# Designing a minibinder against a Rhizopus ricin B lectin domain

The target is a ricin B lectin domain-containing protein from Rhizopus, or possibly one domain of it.

Target sequence: MEHNRLFYIRQIGDDGKKYVGVTSNSSQINSHLTVEPKKANDYDGKQVWYFDDNNQLVNVFTGHLIGYDNSDPGLPGVPVLMQKPNERSPEFQWAYDTNTKRIYNKVKGQDAEWWPHYQNDRAYIVVKKGAHQDPNWDKFEIIYKNK

Starting minibinder: SKLTPKSRKASDKLHDIIQKAYLKRLKKEVDEVKDSGDEDLINDIILRLAKRNKRLYKAADDMLRAIDVKNGMKGPTDKQAKEVLKIVKKLIKQ

A model of the two together, with the target as the first chain:
Amino acid sequence: MEHNRLFYIRQIGDDGKKYVGVTSNSSQINSHLTVEPKKANDYDGKQVWYFDDNNQLVNVFTGHLIGYDNSDPGLPGVPVLMQKPNERSPEFQWAYDTNTKRIYNKVKGQDAEWWPHYQNDRAYIVVKKGAHQDPNWDKFEIIYKNK
Amino acid sequence: SKLTPKSRKASDKLHDIIQKAYLKRLKKEVDEVKDSGDEDLINDIILRLAKRNKRLYKAADDMLRAIDVKNGMKGPTDKQAKEVLKIVKKLIKQ
């Protein structure tokens, strides 16, 4: 991901039309990210992100960083990726592999890759290592808004 | 370097105030230029205000963290929390 540019994060799998965003404001820490259809006029930036100089993903609407809210973050399993307040921690640093099209935590690597979790009529992002019959399920496209 | 529980509560309230002011200013500045159709200008406004907003969150938390250290990690007094709020409101208007 290029630093200090605005972008959308699209799930390539499923119907290919879902974008990563938020529905909560800055007062609701540990809330899930959303995976929802693209908003037509998202000037408040619920589905808009930038990658800061410290390799942290920042949501434009909330102004908060993305990490996982796990009291035991080193355990193998399925940590939930949650929006957190603006803190500096290695667990808040992310990267994008342009070859695999996966988003992963810089500290945990392949043990902490983004995975869209669909439950009922809702989808959110978790961190896990898994397999899906759709080979593009957990692949993402970074779509820069300009330049 | 983590905030005490009292400082975390104060920080959450300050972040909400900062976010609300930020969204209001973002709407105002984008509305002034959106009819131009200049997407690069609109995106430059969004990015500049979003980065400023993140700096405001950091300033609020840094003040509360310094207070926590000064108070022996017992958290801010009501007077200290009100003083941080006053400073943050001044920073928002700049």

Every structure and binding effect described here was computed, and none was measured.

## Trial 1: Q19H + L47F + M73G

Predicted binding stayed about the same, so the starting design remained the incumbent, the best so far. On the binder's first helix, H19 kept glutamine's hydrogen bond to the backbone of target F61 and added packing against F61 and T62. On the second helix, F47 covered the same target residues as leucine: N4, L6 and Y50. Position 73 lay in a loop with no lasting target contact.

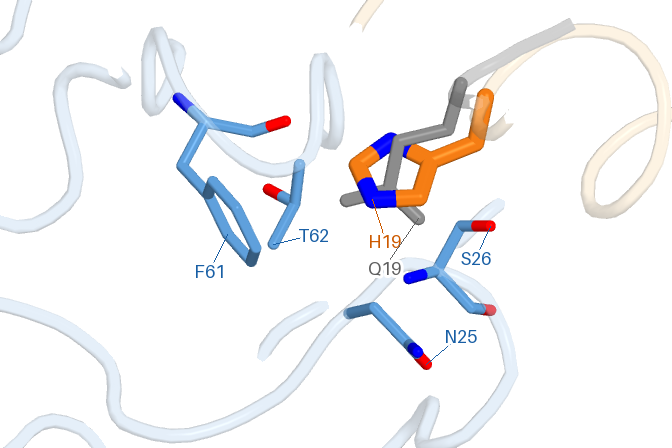
Q19H is shown beside target N25, S26, F61 and T62, with the old side chain gray, the new one orange and target residues blue. These views use one predicted model apiece and draw its polar contacts as dashes; the text counts only contacts that most of the models share.

## Trial 2: Q19N + N43D + L47S + P76A

This variant was much less likely to bind, by the model, and had no reliable pose. In the incumbent, binder N43 lay against target L6, K145 and N146. Putting a charge beside that leucine may have been costly, as may shrinking the neighboring binder L47 to a small, polar serine. Q19N shortened a hydrogen-bonding side chain, while P76A altered a loop outside the interface.

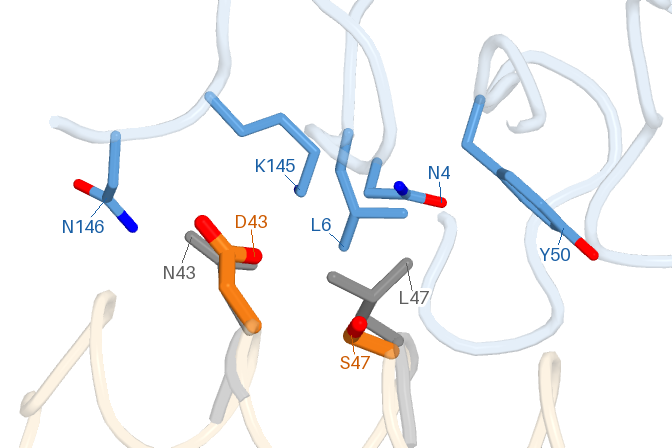
N43D and L47S are laid onto the earlier design's pose, near target N4, L6, Y50, K145 and N146.

## Trial 3: L23P + K51H + N53I + Y57R

Predicted binding was far weaker, and the binder could not be placed with confidence. Proline lacks the backbone NH that a helix needs, so L23P may have distorted the first helix besides removing packing on target D44 and F61. Y57R replaced a ring that lay across target T62, G63 and H64 and hydrogen-bonded to the T62 backbone. Binder K51 had rested on target Y50, whereas N53 had only grazed target G63.

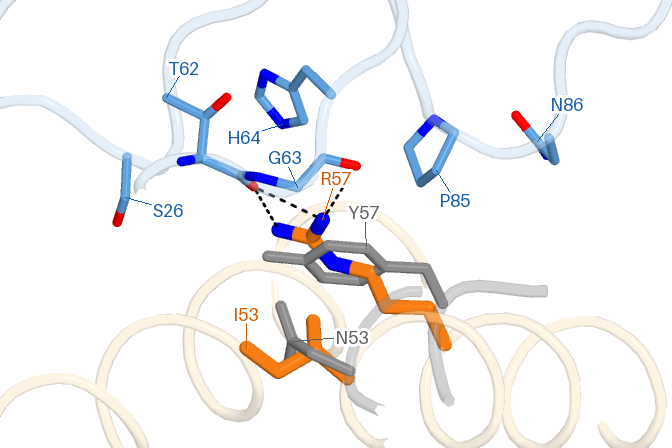
Y57R and N53I appear with target S26, T62, G63, H64, P85 and N86.

## Trial 4: D12Y + K54E + K58S

The modelled interaction got stronger, and this variant became the incumbent. Binder Y12 packed on target I29, which aspartate had scarcely reached. E54 gave up lysine's salt bridge to target D52 and its contacts with V58 and N86, instead hydrogen-bonding to target Y50. Binder A50 also shifted from target V60 to Y50, gaining a backbone hydrogen bond. Position 58 remained peripheral.

E54 now sat near the like charge of target D52, which would normally be unfavorable. The new packing and hydrogen bonds may have outweighed that, although no single change could be credited.

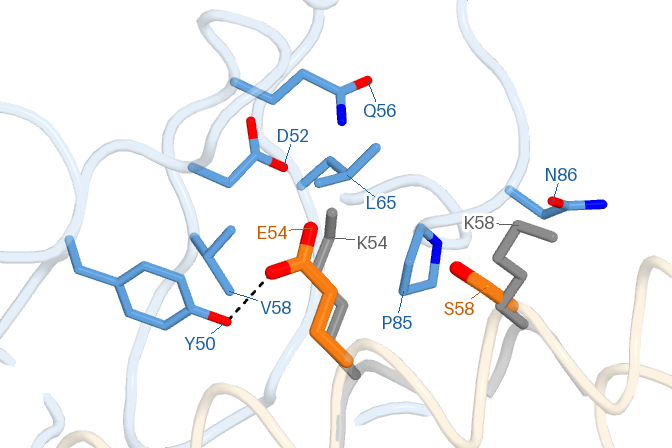
K54E and K58S are shown among target Y50, D52, Q56, V58, L65, P85 and N86.

## Trial 5: L23A + K51F + N53Y

These changes left predicted binding much weaker than the incumbent's. Binder A23 no longer reached target F61. F51 still packed on target N4 and Y50 but could not make lysine's hydrogen bond to N4, and Y53 found no stable partner. Binder L47 also lost its packing on target N4 and Y50, suggesting that the whole patch had loosened.

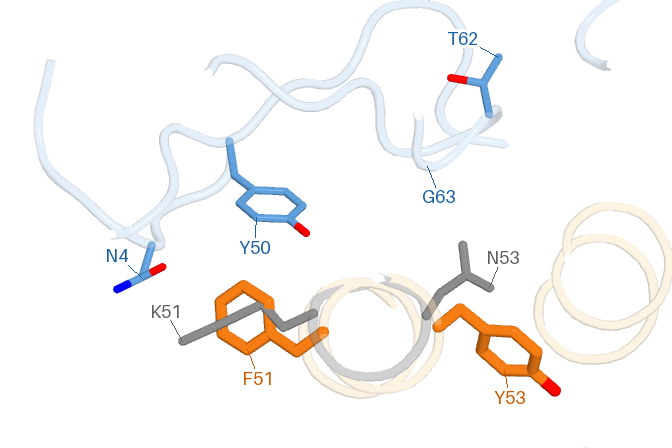
K51F and N53Y are drawn with target N4, Y50, T62 and G63.

## Trial 6: R8N + K51Y + R65G

By the model, this design was less likely to bind. Binder R8 had formed a salt bridge with target E87, and R65 a hydrogen bond to the backbone of target N86; neither shorter replacement held a contact. Y51, like phenylalanine, preserved packing but lost the hydrogen bond to target N4. New packing from binder H15 and Y22 apparently did not make up for these polar losses.

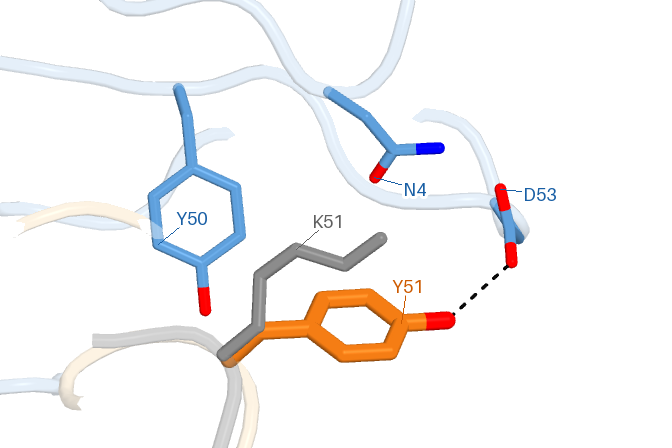
K51Y is shown beside target N4, Y50 and D53.

## Trial 7: Y22E + N43D + A50L + D62E

The modelled interaction got far weaker, with no dependable pose. Binder Y22 and N43 had hydrogen-bonded to the backbones of target V60 and K145, respectively. Carboxylates cannot normally donate hydrogen bonds as tyrosine and asparagine do. Leucine may also have crowded the spot where binder A50 sat against target Y50. Position 62 had made no lasting contact.

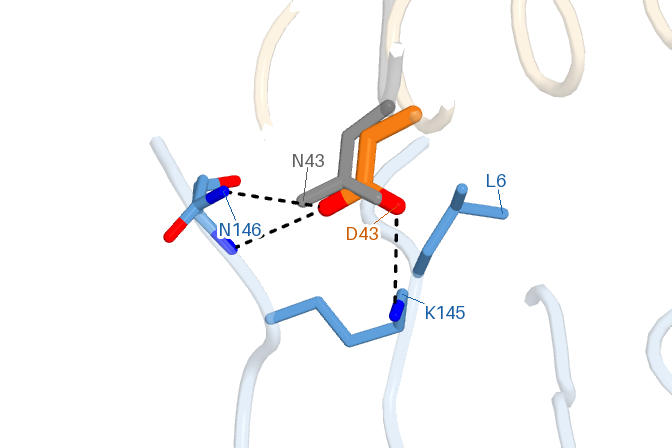
N43D appears with target L6, K145 and N146.

## Trial 8: Y22F + N43I + E54G + R65Q

Predicted binding became much weaker. Binder F22 and I43 packed on the target but lost the hydrogen bonds to its V60 and K145 backbones. Q65 no longer held target N86. G54 gave up the contacts with target Y50 and D52, and glycine may also have destabilized the helix. Together, the changes suggested that packing was a poor substitute for these hydrogen bonds.

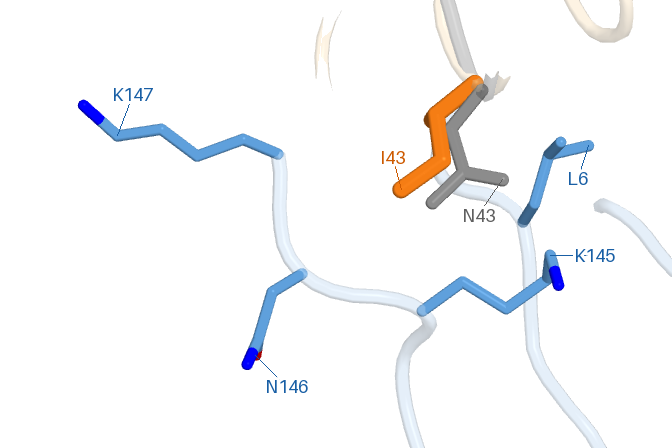
N43I is drawn near target L6, K145, N146 and K147.

## Trial 9: Q19A + I46V + A50P + E54D

The variant was far less likely to bind, by the model, which found no convincing placement. Proline at position 50 probably disrupted the second helix where it met target Y50. The other changes shortened contacting side chains: binder Q19 had hydrogen-bonded to target S26 and F61, I46 had packed on target L6 and V60, and E54 had bonded to target Y50.

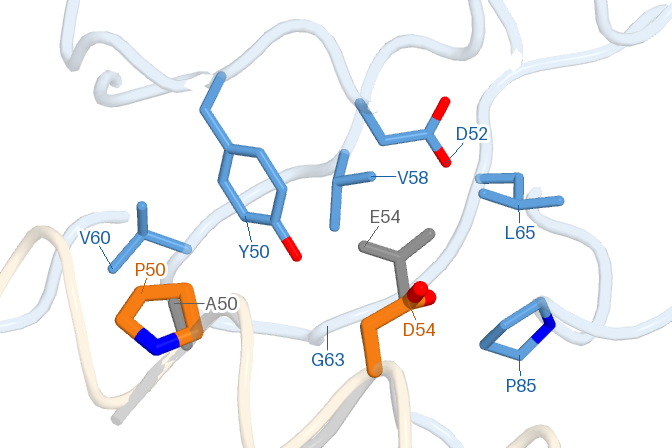
E54D and A50P are laid onto the earlier design's pose, with target Y50, D52, V58, V60, G63, L65 and P85.

## Trial 10: Q19V + E54D + D61P + R65Y

Here the modelled interaction weakened sharply. Binder D54 gained a salt bridge with target K84 but stayed near D52 and lost the hydrogen bond to Y50, perhaps because aspartate is shorter. V19 could not reproduce glutamine's hydrogen bonds. P61 put proline into the second helix, and both it and Y65 lost their predecessors' contacts with target N86.

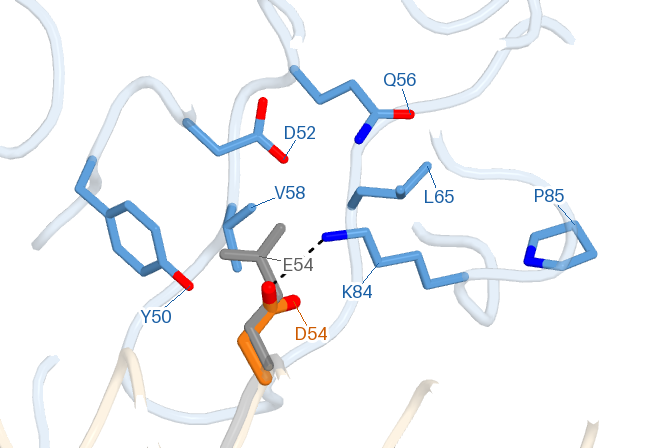
E54D is shown among target Y50, D52, Q56, V58, L65, K84 and P85.

## Trial 11: K34R + A50E + E54P

Predicted binding was far weaker, and no trustworthy pose emerged. K34R was a conservative change at a position that only brushed target Y43. The others were likelier causes: A50E put a larger, charged group against target Y50, while E54P removed a hydrogen bond to that tyrosine and probably strained the helix.

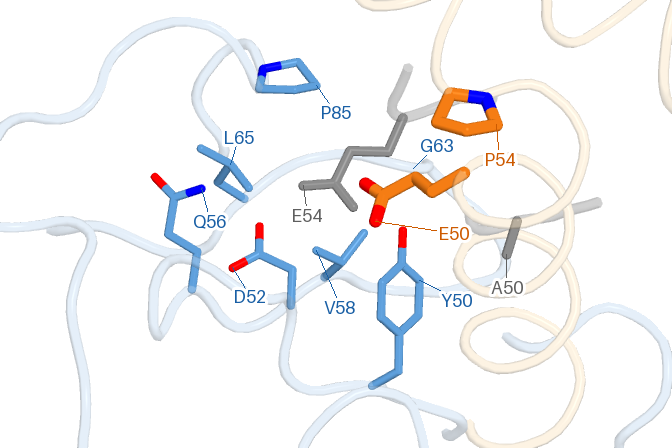
E54P and A50E are laid onto the earlier design's pose, near target Y50, D52, Q56, V58, G63, L65 and P85.

## Trial 12: S11Q + Q19V + E54W

The model made this design much less likely to bind. Binder Q11 gained a hydrogen bond to the backbone of target Q83, and W54 packed on target V58, L65 and E87. However, the hydrogen bonds from binder positions 50 and 54 to target Y50 disappeared, as did those from position 19. Removing the charge repulsion at position 54 was evidently not enough in this combination.

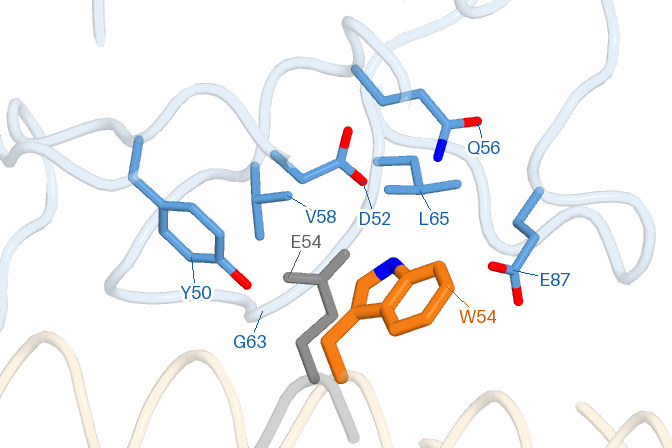
E54W appears with target Y50, D52, Q56, V58, G63, L65 and E87.

## Trial 13: S1Q + Q19F + N43D + A50V

The modelled interaction got much weaker. Binder F19 spread across target N25, S26, S27, F61 and T62, and D43 formed a salt bridge with target K145 and a hydrogen bond to N146. V50 packed on target Y50 and V60, while Q1 hardly made contact. These gains came with the loss of the original hydrogen bonds at binder positions 19, 43, 50 and 51, which may have mattered more.

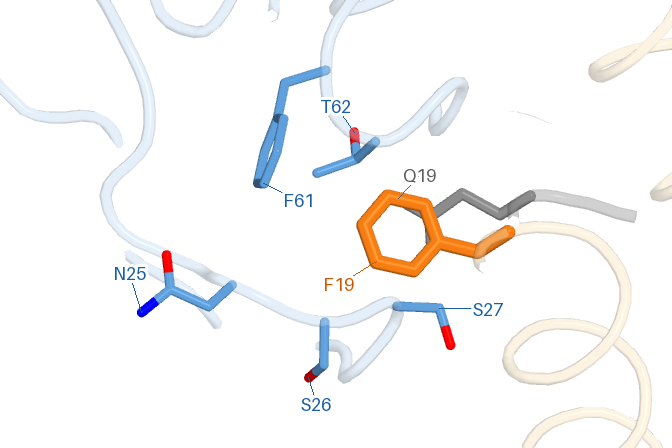
Q19F is drawn beside target N25, S26, S27, F61 and T62.

## Trial 14: H15W + N43Y + K51V + D62H

Predicted binding weakened greatly. Binder W15 gained packing on target P85, but tyrosine at position 43 lost the hydrogen bond to the target K145 backbone, and V51 no longer reached target N4. Position 62 still made no stable contact. The unchanged binder Y57 lost its bond to target T62, hinting that the second helix had shifted.

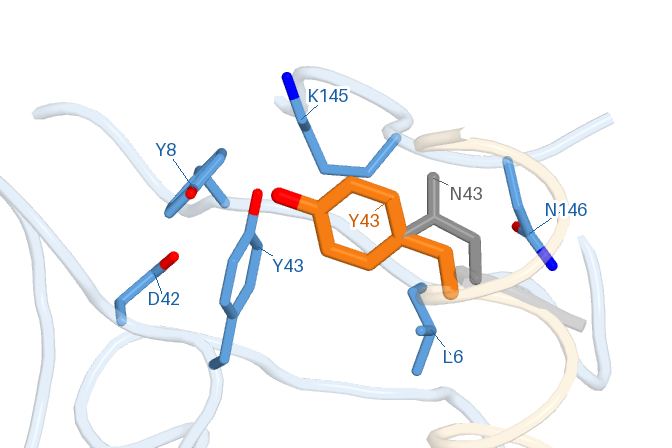
N43Y is shown with target L6, Y8, D42, Y43, K145 and N146.

## Trial 15: Y12D + Q19N + L47M + S58K

This combination gave weaker predicted binding. Restoring aspartate at binder position 12 removed the packing on target I29, and the restored K58 made no lasting contact. N19 kept the hydrogen bond to the target F61 backbone but lost the one to S26. M47 covered the same patch as leucine, while binder A50 lost its hold on target Y50.

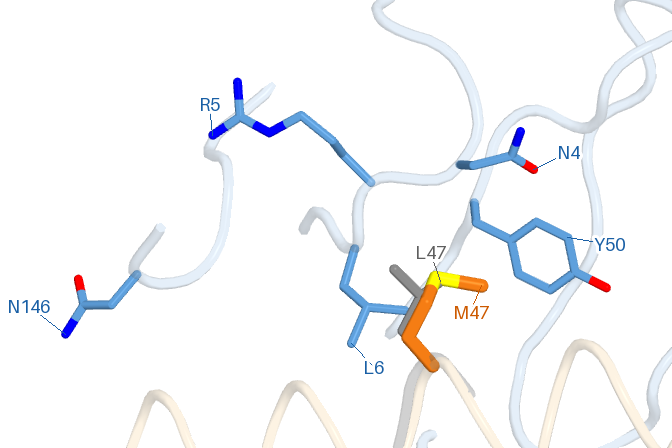
L47M appears beside target N4, R5, L6, Y50 and N146.

## Trial 16: H15T + Q19N + L47M + N53R

Predicted binding was stronger, making this the new incumbent. Binder R53 hydrogen-bonded to the backbones of target V60 and F61 and packed on G63, where asparagine had made only glancing contact. Arginine's length and hydrogen-bond donors suit exposed backbone carbonyls. T15 packed on target Q83, while N19 and M47 behaved as in trial 15. Binder Y22 and A50 lost their hydrogen bonds, so those were not indispensable.

Since Q19N + L47M appeared in both trials, the difference lay in adding T15 and R53 while retaining Y12 and S58. R53 was a plausible contributor but was never tested alone.

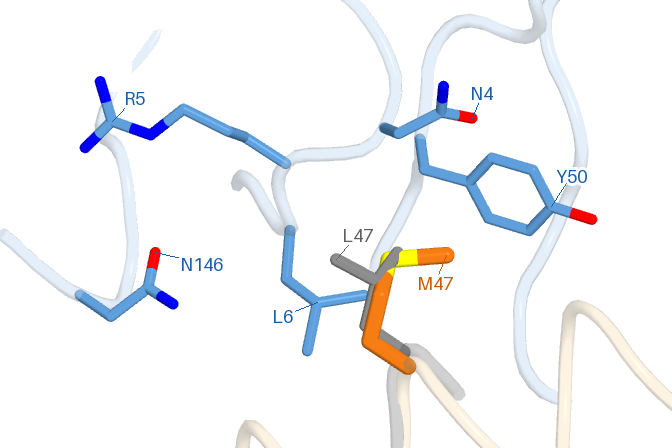
L47M is drawn with target N4, R5, L6, Y50 and N146.

## Trial 17: Y12S + N43Y + A50R + R65E

Against the new incumbent, this variant was far less likely to bind, by the model. Binder S12 traded packing on target I29 and Q83 for a hydrogen bond to Q83. Tyrosine at position 43 bonded to the backbone of target L6 instead of K145. R50 bonded to target N4, while binder K51 lost its own bond there and M47 left target Y50, possibly through crowding. E65 lost a marginal contact with target N86.

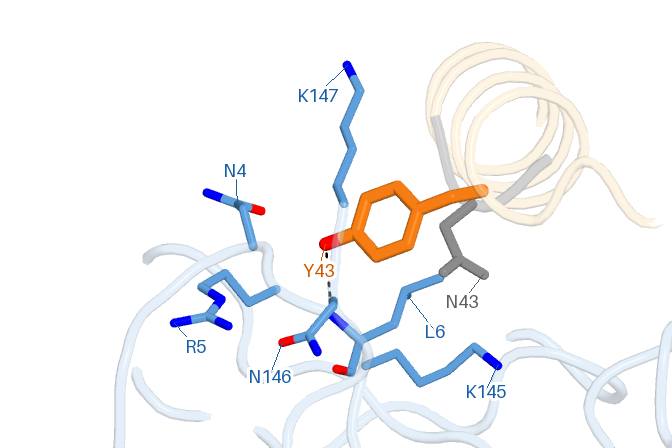
N43Y is shown among target N4, R5, L6, K145, N146 and K147.

## The final design

The best design came from trial 16 and carried D12Y + H15T + Q19N + L47M + N53R + K54E + K58S. Its predicted binding was far stronger than the starting design's, and its interface was modelled with confidence.

Final sequence: SKLTPKSRKASYKLTDIINKAYLKRLKKEVDEVKDSGDEDLINDIIMRLAKRRERLYSAADDMLRAIDVKNGMKGPTDKQAKEVLKIVKKLIKQ

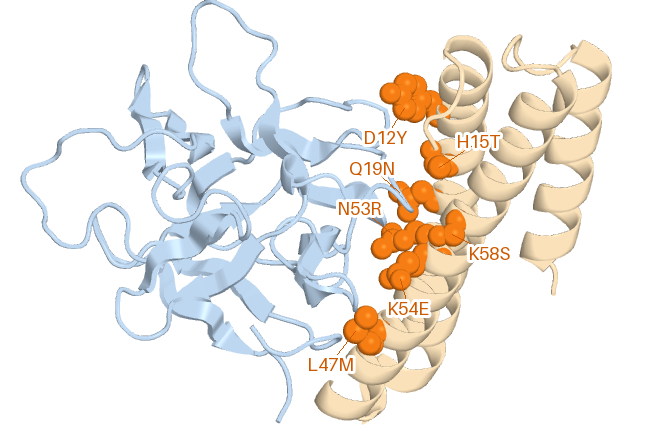
The whole final complex is shown with the target pale blue, the binder pale orange and side chains that differ from the start as orange spheres.

## What this target wants from a binder

The predictions favor two helices that combine packing with well-placed hydrogen bonds. Because changes always came in groups, each preference is an inference.

On the binder's first helix, they favor an aromatic Y12 against target I29 and Q83, with T15 also on Q83. Position 19 suits a donor to the target F61 backbone, such as asparagine, glutamine or histidine. Hydrophobic L23 and V30 cover target F61 and Y43.

On the second helix, they favor N43 bonding to the target K145 backbone, I46 on target L6, and methionine, leucine or phenylalanine at 47 over target N4, L6 and Y50. A small A50 leaves room around target Y50, with K51 bonding to target N4 and E54 to Y50. The long donor R53 and aromatic Y57 engage the target backbone from V60 to G63.

The predictions argue against prolines in either helix, larger residues at 50, and replacing N43, K51 or E54. Extra packing or a new salt bridge repeatedly accompanied weaker predicted binding when several existing hydrogen bonds were lost with it.